Designing a minibinder against a LysR family transcriptional regulator

The target, a LysR family transcriptional regulator from Betaproteobacteria, has this sequence: MELSSLRLFTAVAEQGGVTRAAQALHCVQSNVSARLRQLEDELGTALFHRDRRQMIMTPAGRELLGYARRLTALADEAREAVRGAAPSGQLRLGSMETTAAIRLPLPLADYHRRYPAVHLSLETGPTRTLIDQVCDYRLDAAFIAGPVSDPQLDGCRLWREELVLVTEAGHAPVGQAADLPAPTLLAFRAGCAYRERLEHWCRTEGVFPASILEFGSFQAILGCAAAGMGIALLPKTVVDAQRDMHLPLALHRLPSAVADAETWLVWRRDRAPRALLALVELLGFSPSADQHAARDAAAPC

The starting binder has this sequence: SRSRRLQEEFDREKRELKEEYFRELRRLFREYQREARRSSGSGGEARRRRRRLEEEAEELFEEFEEEFNELKAEFQEKLRRNS

Modelled complex:
């Protein structure tokens, strides 16, 4: 079983079919099909089957995909370790939405200037999705709300945020969730960190939201809050960044158990590529035996 | 000065654009609330109304952002010509 066969199989799985995989691999479809069949013959099992008009991964295919990602990632890491070369290749990052918008633009621009041979990618999403992608070698690291205690992960604390509850102007003061009978929540997708924190806070105080509205940007969330559509939990720095809009908002300070949030960078304990270590160093932290220790980045924070 | 007049015009236009965006959001939300009160409360209908509200609110923001970027670019061009 060759690494090139595993990379081809992964491309078919991730692209959703042989045609798109062939395009991504810059080869003809018949070559991809033949090599996929050869891999299936070698393993003695089908990795895909057709259901109606689509290729669907079998249980064996799903099992192999996990191993294929691990094996190819380890091979890439070994090659880097032997060469001792400057960072290159892909650095696949995940992040919370607000961190990506407020905290990351300057450090990542600096990273790109220092390491132009590294191709950065950044996606945002729910906390569980980001963690799963790191664990499955689909992301090299993720910026998430911490602290993190997963035994597969290492990490360092980067930033502290004060979260505030955001409402329309003139809303009665809010100090506890009981002050909000049946609120409408304005949030990112289900599973995003501050949404989960807001939902947890409501639940632990016996408050059940009337509904939750999902948005793709914190700017839309703030506009909708100002329009009286609901309430949101966001870092104060995010709200302050929108001060020029002069939206009629009220900010409510919450107890430290809810308001005090930490942002961590997390990665797999068994995978520390040079590109990732360079990012950790740029953010003002040294990889060490005590990797859960953190300090502020070199930029003013 | 001419630079001060350009800045005041930009600030006024920016404020008017923001007020229009906010006004449209309030109108959208009031319509949503009105529709929700008239409906029989089918779970599928409620979910469709919520998703429509979410999509339309995002579209209003995207339109606002596009218009704001155009206004900012026009202002920067006018400043460049005035220098």
């Amino acid at each position: 079983m060759e690494l090139s066969s595993l990379r081809l199989f992964t491309a078919v799985a991730e692209q959703g079919g042989v045609t798109r995989a062939a395009q991504a691999l810059h080869c003809v479809q018949s070559n991809v099909s033949a090599r996929l069949r050869q891999l299936e013959d070698e393993l003695g099992t089908a990795l895909f089957h057709r259901d109606r008009r689509q290729m669907i991964m079998t249980p064996a295919g799903r099992e192999l995909l996990g191993y294929a990602r691990r094996l190819t990632a380890l091979a890439d890491e070994a090659r880097e370790a032997v060469r001792g070369a400057a960072p290159s290749g892909q650095l696949r990052l995940g992040s919370m939405e607000t961190t990506a918008a407020i905290r990351l633009p300057l450090p990542l621009a600096d990273y790109h200037r220092r390491y132009p041979a590294v191709h950065l990618s950044l996606e945002t999403g729910p906390t569980r999705t980001l963690i799963d992608q790191v664990c499955d070698y689909r992301l090299d690291a993720a910026f998430i709300a911490g602290p993190v205690s997963d035994p597969q992960l290492d990490g360092c604390r980067l930033w502290r945020e004060e979260l505030v509850l955001v409402t329309e102007a003139g809303h009665a003061p809010v100090g506890q969730a009981a002050d909000l009978p049946a609120p409408t929540l304005l949030a990112f997708r289900a599973g995003c960190a501050y949404r989960e924190r807001l939902e947890h806070w409501c639940r632990t105080e016996g408050v059940f939201p009337a509904s939750i509205l999902e948005f793709g940007s914190f700017q839309a969330i703030l506009g909708c809050a100002a329009a009286g559509m609901g309430i949101a939990l966001l870092p104060k720095t995010v709200v302050d960044a929108q001060r020029d809009m002069h939206l009629p908002l009220a900010l409510h300070r919450l107890p430290s158990a809810v308001a005090d949030a930490e942002t961590w960078l997390v990665w797999r304990r068994d995978r520390a590529p040079r590109a990732l270590l360079a990012l950790v160093e740029l953010l003002g932290f040294s990889p060490s035996a005590d990797q859960h220790a953190a300090r502020d980045a070199a930029a003013p924070c | 000065s001419r630079s001060r007049r350009l800045q005041e015009e930009f600030d006024r236009e920016k404020r008017e654009l923001k007020e229009e965006y906010f006004r449209e959001l309030r109108r959208l939300f009031r319509e949503y609330q009105r529709e929700a009160r008239r409906s029989s409360g089918s779970g599928g209908e409620a979910r469709r109304r919520r998703r429509r509200l979410e999509e339309e609110a995002e579209e209003l923001f995207e339109e606002f952002e596009e218009e704001f970027n155009e206004l900012k670019a026009e202002f920067q061009e006018k400043l460049r010509r005035n220098s």

Every structure and binding outcome here comes from prediction rather than measurement.

1. Is E58K likely to hurt the binder's interaction with the target? Yes, the predicted damage is large, and the starting design remains the best so far. Glu58, on the binder's second helix, hydrogen bonds to the backbone of Gly216 in a target loop. With lysine there, the binder has no reliably modelled position on the target. Glutamate can accept a hydrogen bond from a backbone NH, whereas positively charged lysine can only donate, which may explain the loss.

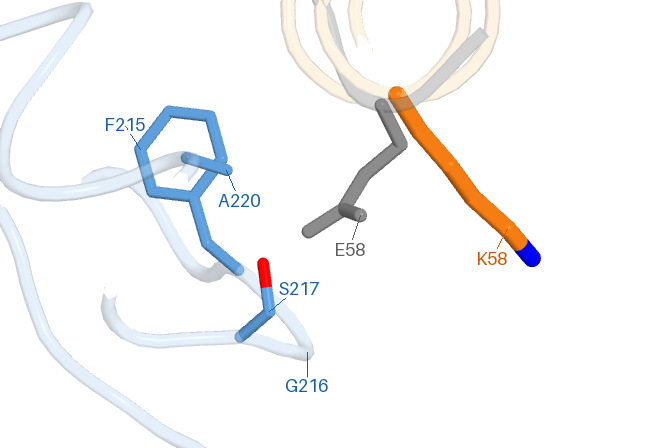
E58K is shown near target Gly216 and Ser217, with the old side chain in gray, the new one in orange and the target's residues in blue. Each close-up shows one of several predicted models, with close polar atoms joined by dashes; a bond that most other predictions lack is treated as absent in the text.

2. Does F29V+E54H compromise recognition of the target? Yes, predicted recognition suffers, and both mutations are dropped. Phe29, on the binder's first helix, lies against target Gly228 and Met229, while the smaller valine touches Ala227 and Met229. On the second helix, histidine keeps Glu54's hydrogen bond to the backbone of target Glu214 but trades packing against Leu213 and Glu214 for Phe215. Binder Tyr32 also reaches target Met229, and binder Gln33 bonds to the Gly228 backbone, yet these gains do not compensate. Either the lost aromatic bulk or the altered packing along the target strand could be responsible.

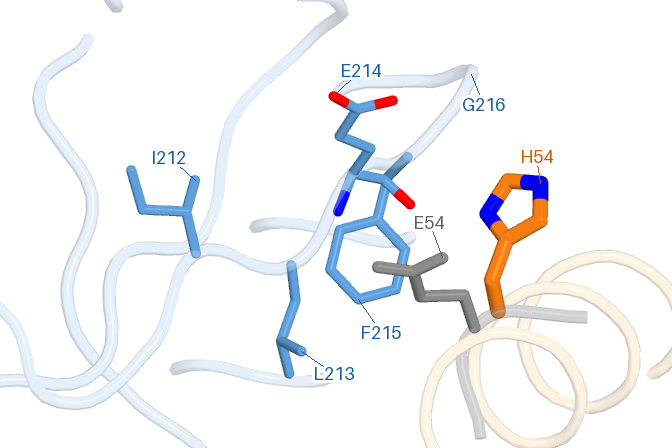
E54H is shown beside target Leu213, Glu214 and Phe215.

3. What is the call on L25E: keep, cut or indifferent? Cut; predicted binding worsens sharply. Leu25, on the binder's first helix, rests on Gly223 and Cys224 of a target helix, and the glutamate variant yields no dependable model of the complex. These small target residues offer a largely nonpolar surface, so covering them with a carboxylate probably strips water from a charge without giving it a partner.

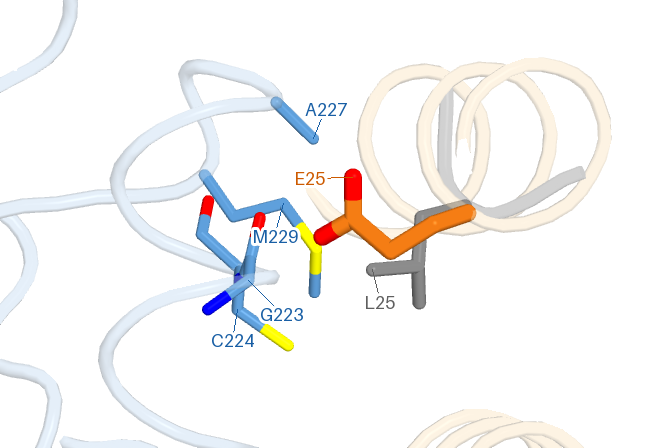
L25E is laid onto the earlier design's pose, near target Gly223, Cys224, Ala227 and Met229.

4. Does the E54Q+E58Q variant weaken or strengthen the binder's association with the target? It does neither in the prediction, so the glutamates stay. Gln54 still lies along target Leu213 and Glu214 and bonds to the Glu214 backbone, and Gln58 still bonds to the Gly216 backbone. Glutamine has glutamate's reach and an oxygen that accepts hydrogen bonds, but no charge. This suggests that both positions depend more on hydrogen bonding than on negative charge.

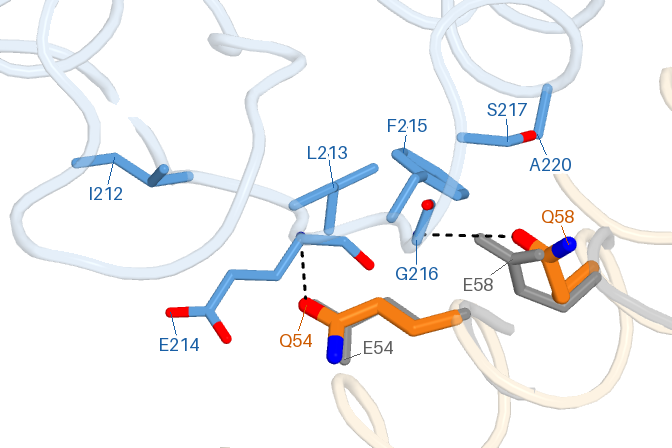
E54Q and E58Q are shown alongside target Leu213, Glu214 and Gly216.

5. Would F22W+R26T be expected to hurt the interaction? Yes, it likely hurts a great deal, and the pair is discarded. On the binder's first helix, Phe22 sits against target Ala226, Ala227 and Pro248, and Arg26 lies over Ala227. The variant cannot be placed on the target with confidence. Tryptophan may be too large for that space, or the short, branched threonine may cover less and suit the helix poorly. The paired change cannot separate these possibilities.

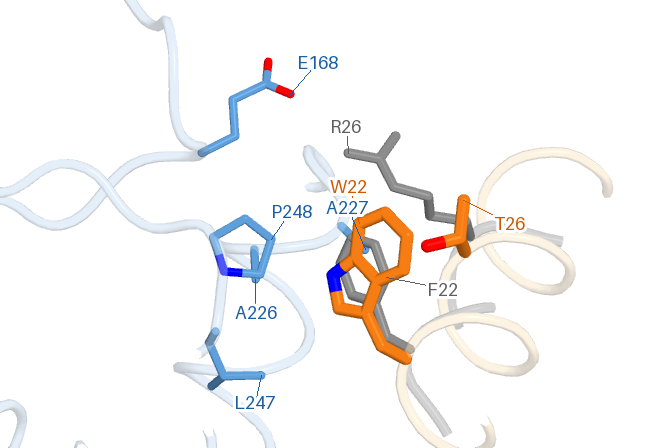
F22W and R26T are shown near target Ala226, Ala227 and Pro248.

6. Is recognition of the target compromised by K18V? Yes, it is computed to be weaker, so lysine stays. Lys18, on the binder's first helix, hydrogen bonds to the backbone of target Asp244 and leans on Met245. Valine only grazes Met245 and Leu247. Lysine's long, flexible chain and terminal amine seem well matched to this spot, and valine offers neither the reach nor a side-chain donor.

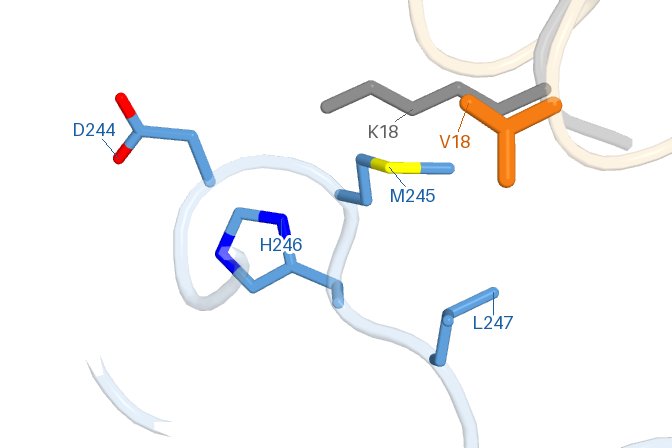
K18V is shown near target Asp244, Met245 and Leu247.

7. Keep, cut or indifferent on E58R? Cut; modelled binding is far worse. In place of Glu58's bond to the target's Gly216 backbone, there is again no trustworthy bound arrangement. Arginine, like lysine, is long, positive and unable to accept a hydrogen bond through its side chain. Since glutamine is tolerated, the simplest inference is that this position needs an acceptor, although extra length or positive charge could also interfere.

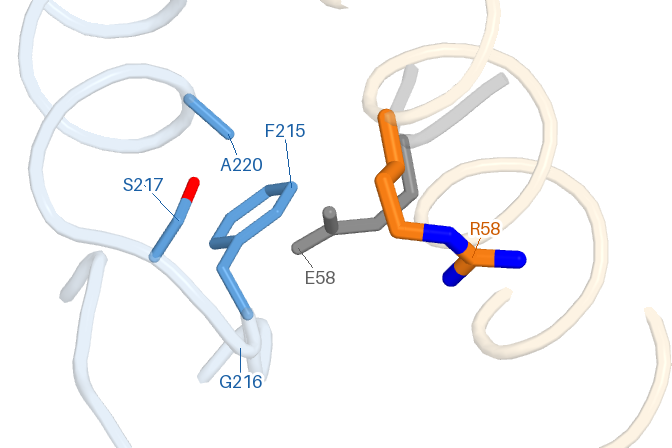
E58R is shown beside target Phe215, Gly216 and Ser217.

8. Does Y21L weaken or strengthen the association? Neither; the prediction is about level, and the mutation is not carried forward. Tyr21, on the binder's first helix, only brushes target Gln219, Ala220 and Gly223, and leucine makes no consistent contact. Meanwhile, binder Leu25 picks up target Met229 and binder Phe61 picks up Gly223. The tyrosine probably contributes little here, or its neighbors make up the difference.

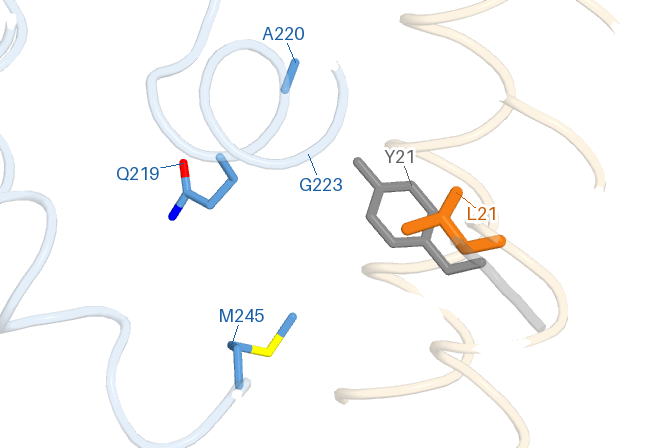
Y21L is shown near target Gln219, Ala220 and Gly223.

9. Is K18R+R26F likely to harm the interaction? Yes, it probably does, and the starting design is still the best so far. Arginine at binder position 18 rests against target His246, giving up lysine's bond to the Asp244 backbone and its contact with Met245. Phe26 covers target Ala227 as Arg26 does. The lost hydrogen bond echoes K18V and hints that positive charge alone cannot replace lysine's fit, but R26F may share the blame.

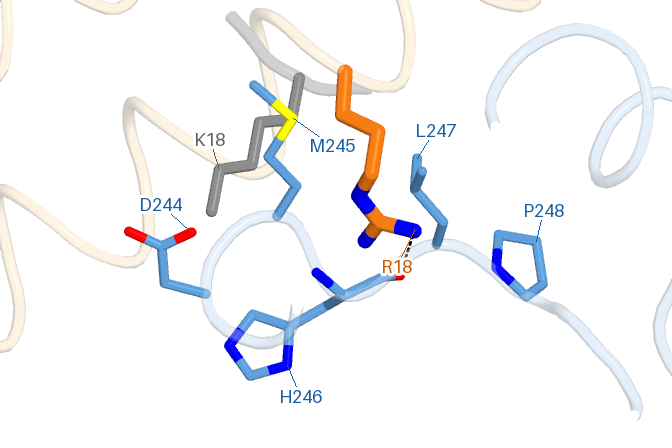
K18R is shown near target Asp244, Met245 and His246.

10. Does R50K compromise recognition of the target? No, predicted recognition improves, and this becomes the best design so far. Arg50, on the binder's second helix, lies against Leu213 in a target strand. Lysine preserves that contact and adds a hydrogen bond to the backbone of Ile212, while binder Leu25 gains contact with target Met229. The compact amine may reach the strand's backbone carbonyl more easily than arginine's broad guanidinium group does.

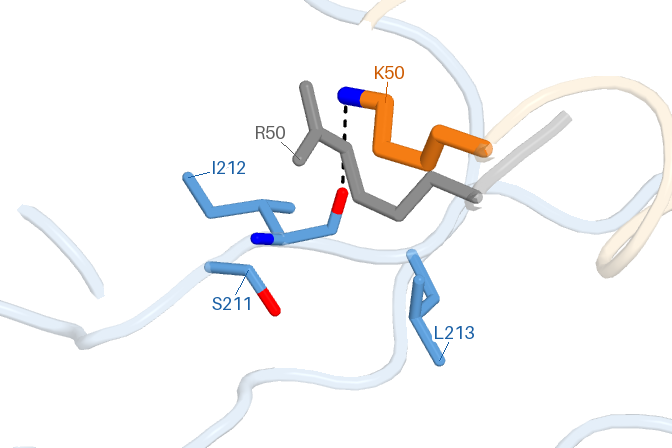
R50K is shown beside target Ser211, Ile212 and Leu213.

11. What is the call on adding E54M: keep, cut or indifferent? Cut; predicted binding falls far below that of the R50K design. Methionine lies along target Leu213 and Glu214 just as Glu54 does, but the hydrogen bond to the Glu214 backbone disappears. Glutamine and histidine both retain that bond, and the variants containing them avoid so steep a fall. Covering this strand without satisfying its polar backbone therefore appears costly.

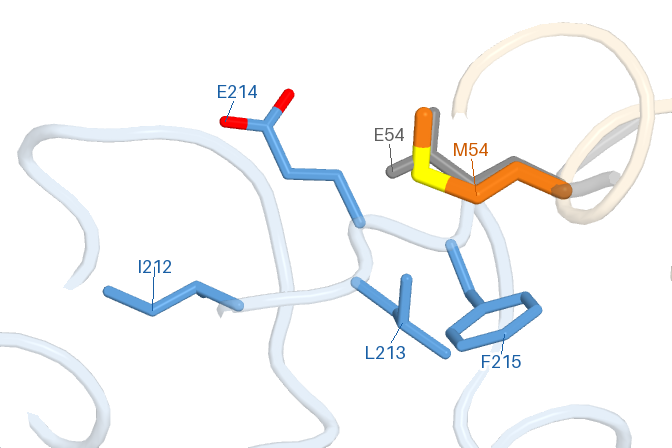
E54M is shown beside target Leu213 and Glu214.

12. Does the F22L variant weaken or strengthen the association? It is predicted to strengthen it, so F22L joins R50K in the best design so far. Leucine touches the same target residues as phenylalanine: Ala226, Ala227 and Pro248. Nearby, binder Lys18 gains contact with target Leu247 but loses a hydrogen bond it had been making to the Met245 backbone. The contacts do not clearly explain the improvement. A smaller nonpolar side chain may simply fit better, which would agree with the poor showing of the variant containing Trp22.

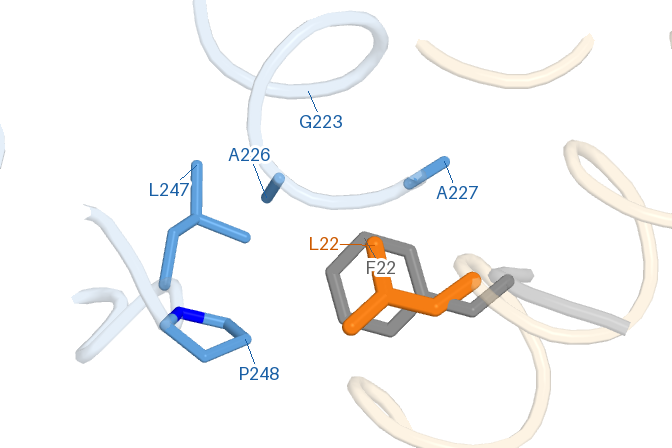
F22L is shown among target Ala226, Ala227 and Pro248.

13. Is E65I likely to hurt the interaction with the target? No, the interaction probably stays about the same, and Glu65 is retained. This residue on the binder's second helix just skims target Met245, and isoleucine has no lasting contact with the target. The position seems too peripheral for a hydrophobic side chain to add useful packing.

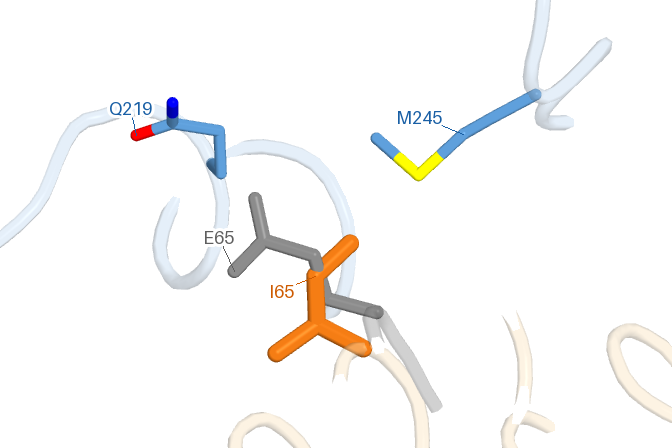
E65I is shown near target Gln219 and Met245.

14. Does F29W+F61Y compromise recognition? No, recognition improves in the prediction, and both mutations are kept. Trp29 lies against target Met229, as Phe29 does in the best design so far. On the binder's second helix, Tyr61 keeps Phe61's contacts with target Gln219 and Ala220 but not Met245, which binder Phe68 also stops touching. No new contact accounts for the gain. Tryptophan may cover the methionine more fully, or tyrosine's hydroxyl may suit the surroundings of polar Gln219, but neither mutation is tested alone.

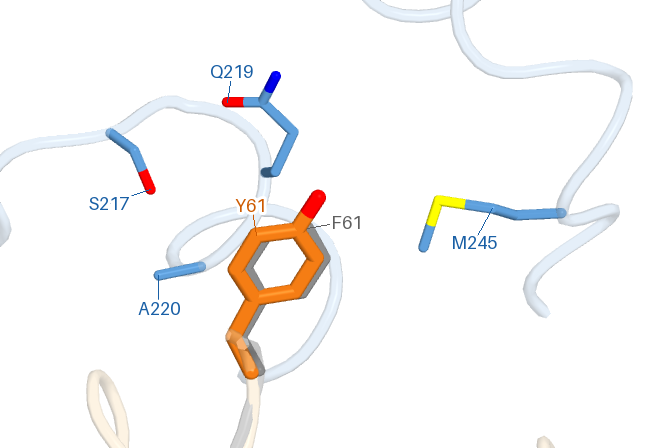
F61Y is shown near target Gln219, Ala220 and Met245.

The best design overall carries F22L+F29W+R50K+F61Y, has a confidently modelled interface and is predicted to bind far better than the start. Its sequence is: SRSRRLQEEFDREKRELKEEYLRELRRLWREYQREARRSSGSGGEARRRKRRLEEEAEELYEEFEEEFNELKAEFQEKLRRNS

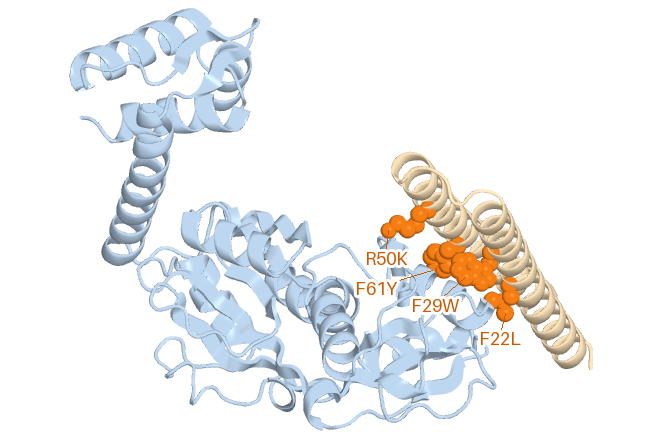
The whole final complex is shown with the target in pale blue, the binder in pale orange and the side chains that differ from the start as orange spheres.

The predictions favor a binder that covers the target's nonpolar patch, from Gly223 to Met229 plus Pro248, while hydrogen bonding to the backbone from Ile212 to Gly216. For the patch, they favor leucine at binder positions 22 and 25, with Leu53 bridging target Leu213 and Met229. Large aromatics suit positions 29 and 61, where tryptophan and tyrosine help as a pair. Binder Arg26 covers target Ala227 and bonds to the Ala226 backbone, and binder Phe64 rests on target Met245.

For the backbone, the predictions favor lysine at binder position 50 and an acceptor, glutamate or glutamine, at 54 and 58. In the final model, Glu58 also bonds to target Ser217. Lysine is the preferred residue tried at binder position 18, although it is not among the final model's main contacts, and the changes tried at 21 and 65 matter little.

The clearest things to avoid in the binder are glutamate at 25, methionine at 54, lysine or arginine at 58, and Trp22 combined with Thr26. Valine at 18 is also disfavored, as are the pairs Val29 with His54 and Arg18 with Phe26.